Designing a minibinder against a bacterial HEPN domain protein

The site on this bacterial HEPN domain-containing protein posed a problem of mixed chemistry. Its helices presented aromatic and aliphatic side chains next to acidic and basic ones, so a binder had to cover greasy surface without leaving charged groups stripped of water and unpaired.

Target sequence: MKNTDIFNYYGFGFDYALLKAVGLKGRLNSKGRELLGLFFEGVEELEIPVTSKVSEELWELFDTIPENDEVMAEDLVKKIEAEIAKIDPALDAELRLKEAFILTEKRFPLKSLTSEPKKLLGDNVFESLSDTSRKDFSFACIQVALNQPTASAFHLMRALEAEVKKLYFEFKKTNRMDKPMWGPMIRELRNKRSPKPSEKSLDSLDGIRVHFRNPTQHPDAFYSIDEAQDLLNQTITAINMIHREILSK

Starting binder, 64 residues: DSDEELDELLEEFKEQLEALLEAGNGAAAFSVIQEYMEIIEQKGFDADEFKDIVIDVHIDYRRR

Co-folded model of the target and the binder:
């Protein structure tokens, strides 16, 4: 899926409308090349392959336009205009068939959710995440932006569980469980001798386990976009908290 | 005379077009282009300089 600016479609539409409204008759070769150049830049930027294909003969004509300030040859202008007439219905049809999803406003900045998830976490926290947590957190943020709340919840819980494991291994150097599970990990951390995470931190992580992680694994679990955003807030808080516990150890 | 009238018209047009594009108002910019194109046609003026102004201002805006 390619991220692109909607403005590029507006700009292309304006460029194309001016090319047609002004026309090329009587224009200098340099001006004709500039207007047509904008068209081809737009076709490439918008990735419209049908229009690109239909425009191959127009491209050949464009390539023959001299790079000077003489008036465009009338026979060349006529050929260019004939090619534009062929392109026009193909462009209309291609754009009418394209579908787009427009991101709606969320409680978090869309740019952070889609491309800069580290801005949702504390300083250096994103870089400290395990590889799997970093990927899962990034996916969950994108899924909030894309209105995929149940998928987001799944990735959030997976990312946070991996960070709970990181916390467990930082504080439990011996007598580790062979296959640690969230609940037992919290119980062992609570019962160990110093150093150990604060009771406030352990209570918070256990609460997330009971209220969100366990229900999310139920086959009937579905999240609204509001619930997924609530969970994202709690996951951010929990990840930042785990980071602080590890640093202060 | 008609040359002076055209020059004044084109100067007014260019200033309006540039201001609208600087403000990011493409819809109003296009409306101004159409309005002045109609005036040029109604008065029987040669449209060549008008068209060159449209191209030059538009290209300058797009290449910024």
């Amino acid at each position: 899926m390619k991220n692109t600016d909607i403005f590029n479609y507006y700009g292309f539409g304006f460029d194309y409308a001016l090319l047609k409204a002004v026309g090329l008759k009587g224009r200098l070769n340099s001006k004709g090349r500039e207007l047509l150049g904008l068209f081809f830049e737009g076709v490439e930027e918008l990735e419209i392959p049908v229009t690109s294909k239909v425009s191959e003969e127009l491209w050949e004509l464009f390539d023959t336009i001299p790079e000077n300030d003489e008036v465009m040859a009338e026979d060349l202008v006529k050929k260019i205009e004939a090619e534009i007439a062929k392109i026009d219905p193909a462009l209309d049809a291609e754009l009418r068939l394209k579908e787009a999803f427009i991101l709606t406003e969320k409680r978090f900045p869309l740019k952070s959710l889609t491309s800069e998830p580290k801005k949702l976490l504390g300083d250096n926290v994103f870089e400290s995440l395990s590889d799997t947590s970093r990927k899962d957190f990034s996916f969950a943020c994108i899924q909030v932006a894309l209105n995929q709340p149940t998928a987001s919840a799944f990735h959030l819980m997976r990312a946070l569980e991996a960070e709970v494991k990181k916390l467990y291994f930082e504080f439990k150097k011996t007598n580790r469980m062979d296959k640690p599970m969230w609940g037992p990990m919290i119980r062992e951390l609570r019962n160990k001798r110093s150093p150990k995470p604060s009771e406030k931190s352990l209570d918070s992580l256990d609460g997330i386990r009971v209220h969100f992680r366990n229900p999310t694994q139920h086959p009937d679990a579905f999240y609204s976009i509001d619930e997924a955003q609530d969970l994202l807030n709690q996951t951010i808080t929990a990840i930042n908290m785990i980071h602080r516990e590890i640093l202060s150890k | 005379d008609s040359d002076e009238e055209l020059d004044e018209l084109l100067e007014e047009f260019k200033e309006q077009l540039e201001a609208l594009l600087e403000a990011g108002n493409g819809a109003a910019a296009f409306s101004v282009i159409q309005e002045y194109m109609e005036i040029i046609e109604q008065k029987g003026f040669d449209a060549d300089e008008f068209k060159d102004i449209v191209i030059d201002v538009h290209i300058d805006y797009r290449r910024r």

All structures and effects on binding described here came from computational prediction, and none was measured in a laboratory.

In the starting model, the binder's L21 and F30, on its first and second helices, lay against target F14. The third helix covered target L18, V22, L35 and L38 and formed salt bridges to target D15, R27, K31 and E41. Each mutant was made by substitution in the best binder so far, called the incumbent, and compared with it.

The first mutant combined F30Y and K51L, and the predicted effect on affinity was detrimental. Binder F30 had rested on target F14, A17 and L18, while K51, on the third helix, lay against target V22 and R27. Leucine removed a positive charge near that arginine, but tyrosine brought a hydroxyl to a nonpolar patch. The mutant could not be placed reliably, and neither substitution could be blamed alone.

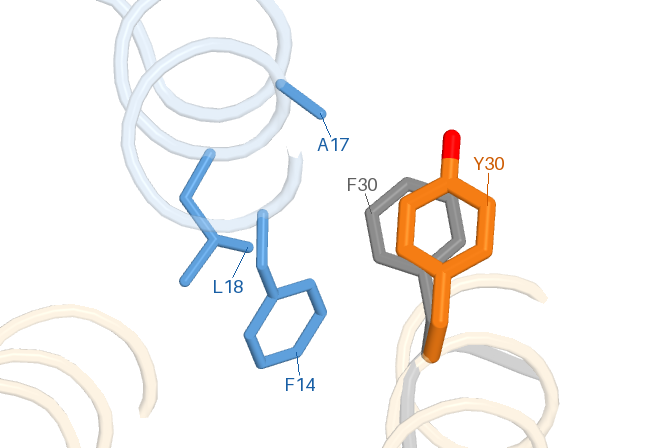
F30Y, overlaid on the earlier pose near target F14, A17 and L18, with the old side chain gray, the new one orange and target residues blue. These views use one predicted model apiece and draw its polar contacts as dashes; the description keeps to bonds found in a majority of the models.

In the D48P, K51Y, D56N mutant, the modelled interaction was greatly weakened. The two aspartates of the third helix had paired with target R27 and K31. Losing both charges, with a proline that could distort the helix, may explain why no dependable binding position emerged.

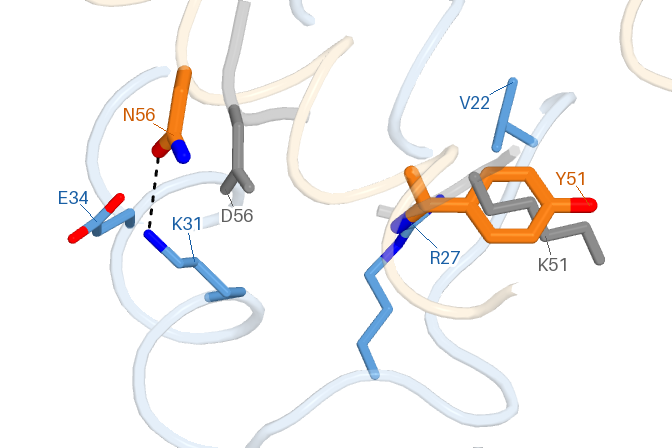
K51Y and D56N with target V22, R27, K31 and E34.

The A27L, V54I, I55A mutant was predicted to bind less tightly than the incumbent. Binder A27 had made a backbone hydrogen bond to target Y10, V54 had touched target L18 and V22, and I55 had spanned target V22, R27, K31 and L35. Alanine probably gave up much of that last packing, although the new arrangement was uncertain.

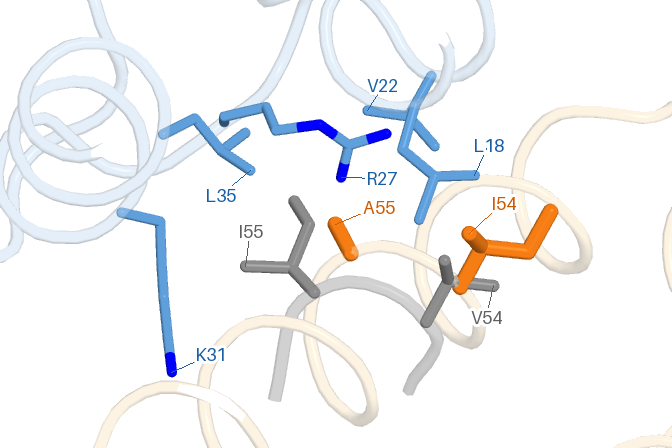
I55A and V54I with target L18, V22, R27, K31 and L35.

For R63L alone, the computed effect on affinity was strongly detrimental. This arginine, at the end of the third helix, had formed a salt bridge with target E41, which leucine could not supply. The starting design may have depended on that pair, since the mutant had no well-defined placement.

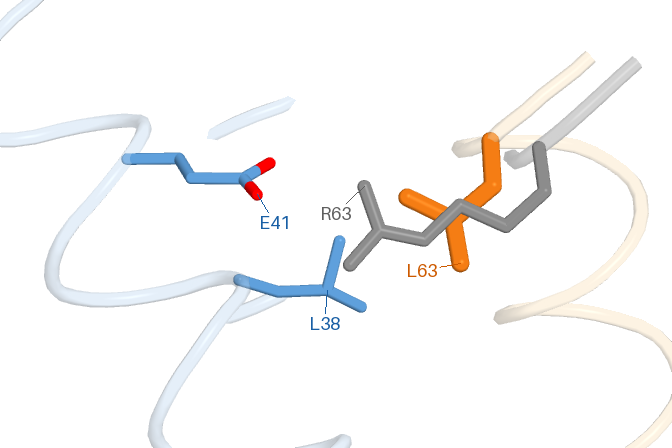
R63L with target L38 and E41.

In the G26L mutant, the predicted interaction was strengthened. The glycine, in the second helix, had only grazed target Y10 and F14. Leucine settled against both rings and reached target F7, probably burying aromatic surface that had been left open. Binder A29 also met target F14, while binder R62 lost contact with target G11. This mutant became the incumbent.

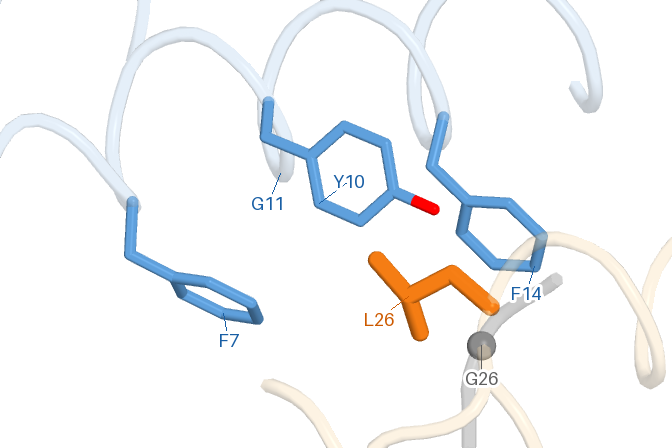
G26L with target F7, Y10, G11 and F14.

The D52E mutant was expected to bind far less tightly than the incumbent. Either acid at this third-helix position formed a salt bridge with target R27, but binder F30 lost target A21 and binder I59 lost target L38. The extra methylene may have shifted the binder, though these contacts hardly explained so large a drop.

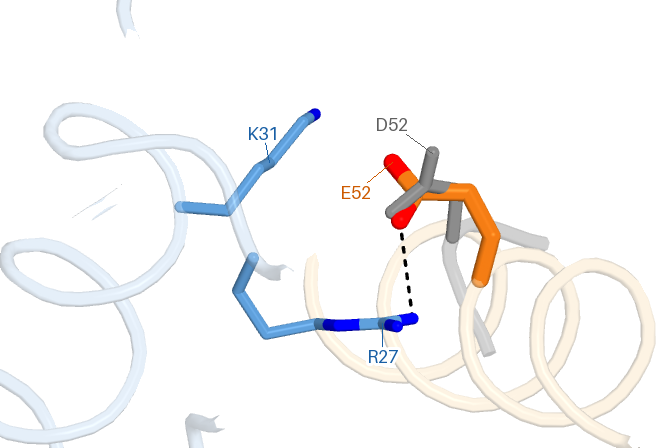
D52E with target R27 and K31.

Together, V54M, R62H and R63I had a detrimental effect on predicted affinity. Methionine kept the contacts with target L18 and V22. Histidine replaced the salt bridge to target D15 with a hydrogen bond, and isoleucine exchanged the bridge to target E41 for contact with target F7. New packing by binder H58 and R64 apparently did not repay the loss of two charge pairs.

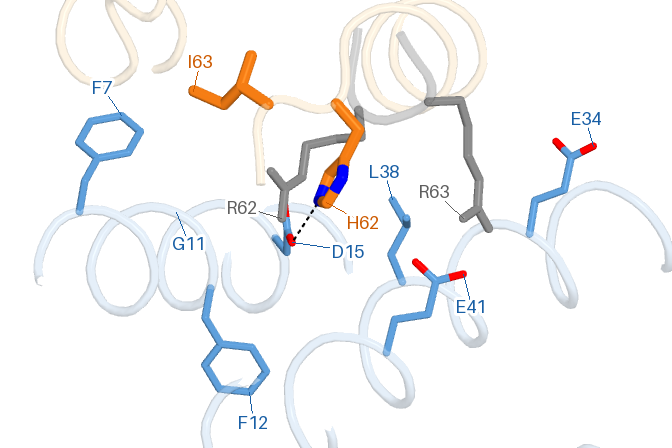
R62H and R63I with target F7, D15, L38 and E41 among their neighbours.

With I55V and I59L, both on the third helix, the modelled interaction was strengthened. The smaller valine retained target K31 and L35 but released V22 and R27, while leucine kept target E34 and L38 and added L35. A better fit around L35 was a plausible reason, and both substitutions were carried forward with the credit shared.

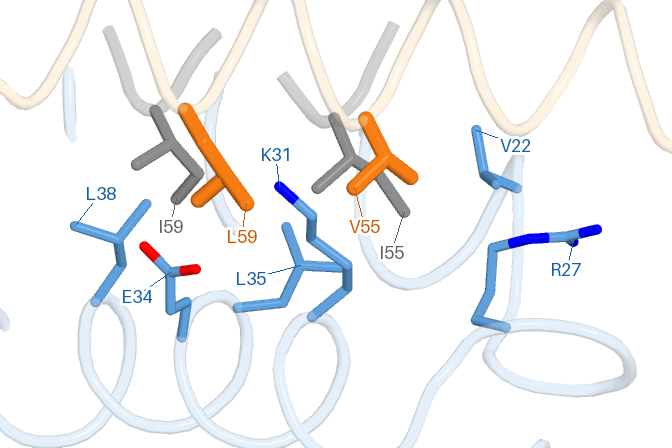
I55V and I59L with target V22, R27, K31, E34, L35 and L38.

The F30Q, V54T mutant was computed to bind less tightly than the new incumbent. Binder F30 had by then covered target F14, A17 and A21, whereas glutamine reached only F14. Threonine preserved valine's contacts with target L18 and V22, which made the exchange of a ring for a polar amide the likelier cause.

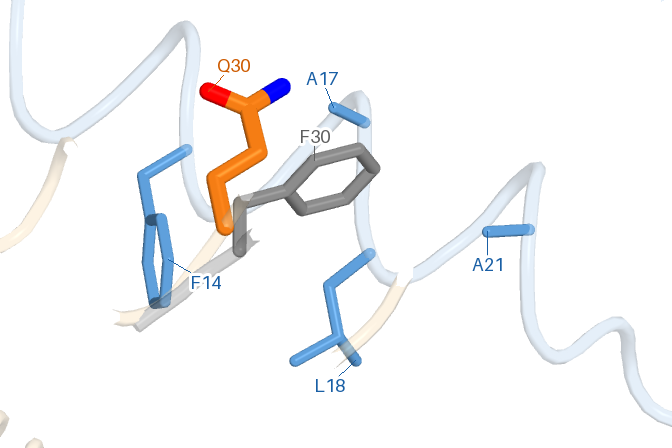
F30Q with target F14, A17, L18 and A21.

The expected effect of D48Y with V54W on affinity was detrimental. Tyrosine traded the salt bridge to target R27 for a hydrogen bond to the backbone of target G26. Tryptophan spread onto target A17 and A21, but binder F30 lost those same residues. The large ring thus seemed to displace a neighbour from surface that was already covered.

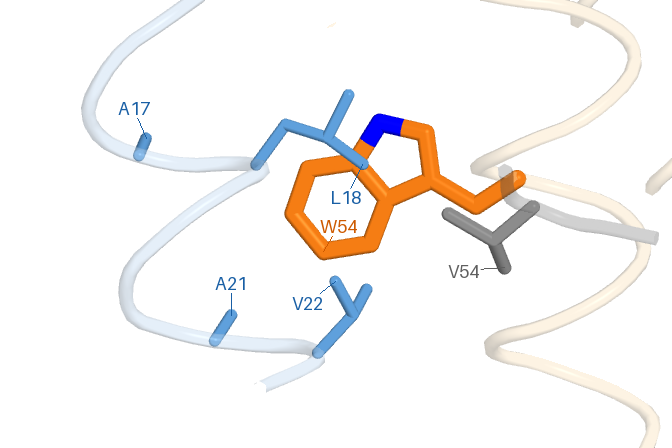
V54W with target A17, L18, A21 and V22.

In the F30Y, H58F mutant, the predicted interaction was greatly weakened. Tyrosine lost target A21. Phenylalanine, on the third helix, gained target L38 but gave up histidine's hydrogen bond to target D15, and the bridge from binder D48 to target R27 also disappeared. Both mutants containing F30Y had fared poorly, suggesting that its hydroxyl was unwelcome, though neither isolated it.

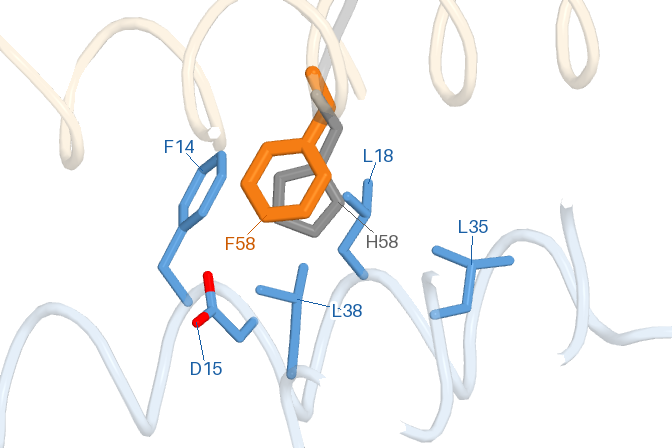
H58F with target F14, D15, L18, L35 and L38.

The F30W, Q34M, V54T mutant was predicted to bind more tightly than the incumbent. Tryptophan covered target L18 as well as F14, A17 and A21. On the same helix, Q34 had made no steady contact, and methionine merely brushed target A21, while threonine again met target L18 and V22. The broader, largely nonpolar ring was the most plausible source of the gain, but it was never tested alone. All three substitutions entered the incumbent.

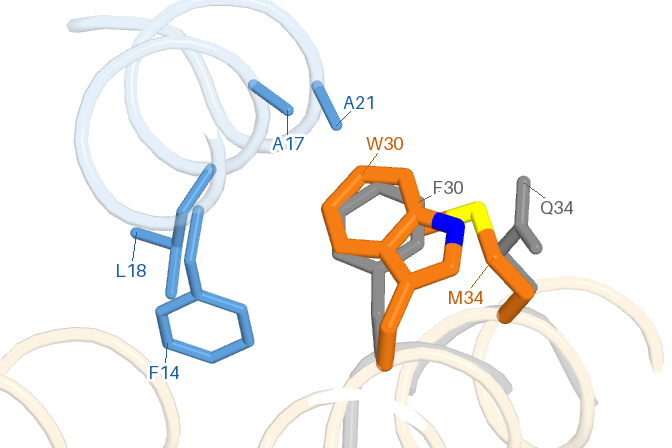
F30W and Q34M with target F14, A17, L18 and A21.

For D48E, essentially no effect on affinity was expected, and the incumbent stayed. Glutamate kept the salt bridge to target R27 but lost a backbone hydrogen bond to it. Position 48 apparently accommodated a longer acid more readily than position 52 had.

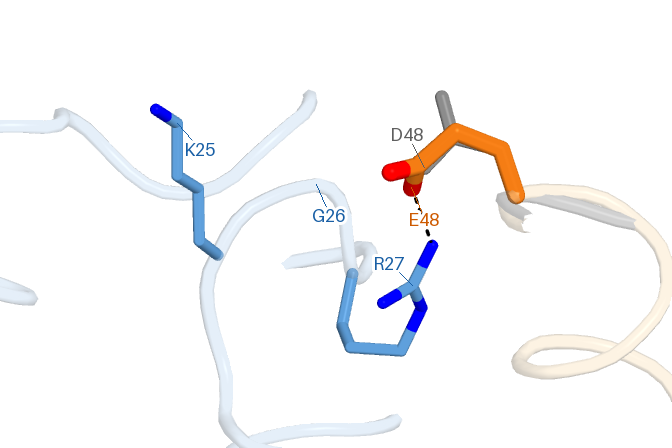
D48E with target K25, G26 and R27.

In the D52N, H58F mutant, the modelled interaction was roughly preserved. Asparagine held target R27 by a hydrogen bond in place of a salt bridge. Phenylalanine lost the hydrogen bond to target D15 but added target L35 and L38, while binder A27 lost its bond to target Y10 and binder T54 left target L18. Added packing may have offset these losses, so H58F was tolerable in at least this setting. Neither substitution was kept.

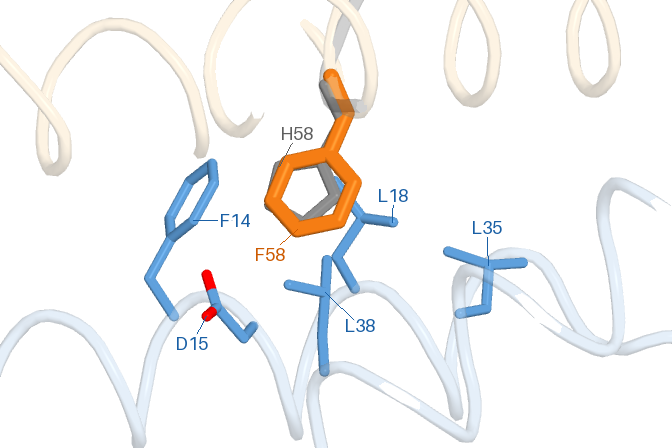
H58F, made alongside D52N, with target F14, D15, L18, L35 and L38.

The A29E, D56S mutant was predicted to bind far less tightly than the incumbent. Binder A29 had sat against target F14, and D56 had paired with target K31. Placing a charge beside the ring or removing the salt bridge could each have been costly, but there was no trustworthy model of the complex to inspect.

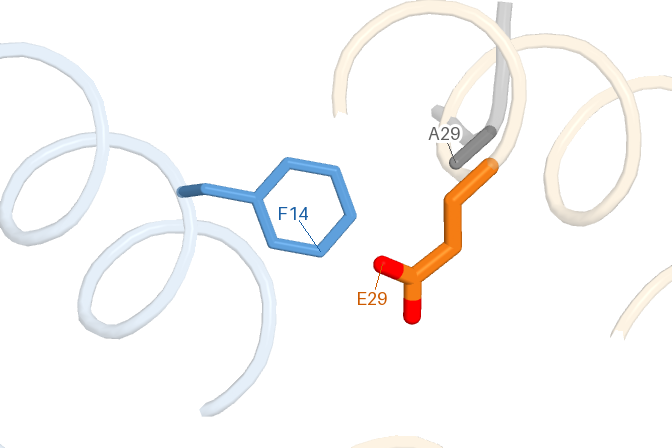
A29E with target F14.

The best design overall carried G26L, F30W, Q34M, V54T, I55V and I59L. It was predicted to bind far better than the start, with a confidently modelled interface.

Final binder: DSDEELDELLEEFKEQLEALLEAGNLAAAWSVIMEYMEIIEQKGFDADEFKDITVDVHLDYRRR

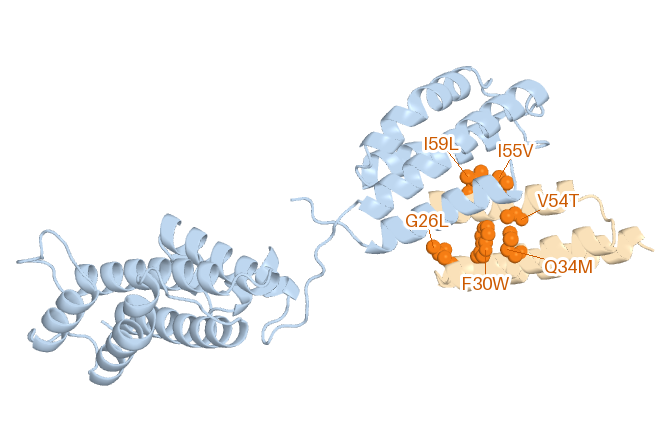
The whole final complex, with the target pale blue, the binder pale orange and side chains that differ from the start as orange spheres.

The predictions favored a binder that surrounded target F14 with nonpolar side chains: L21 and A29 beside it, leucine at 26 extending to target F7 and Y10, and tryptophan at 30 extending to target A17, L18 and A21. Along the third helix they favored a compact valine or threonine at 54 and the pairing of V55 with L59 over target L35. Around this core, the preferred design kept acids at 48, 52 and 56 for target R27 and K31, and H58 and R62 for target D15. Binder R63 also seemed worth retaining, although its salt bridge was absent from the final model.

The predictions argued most directly against glutamate at 52 and, in the starting design, leucine at 63. Less certainly, because the substitutions came in groups, they disfavored tyrosine or glutamine at 30, a charge at 29, bulky residues at 54, and removal of the acids at 48 and 56.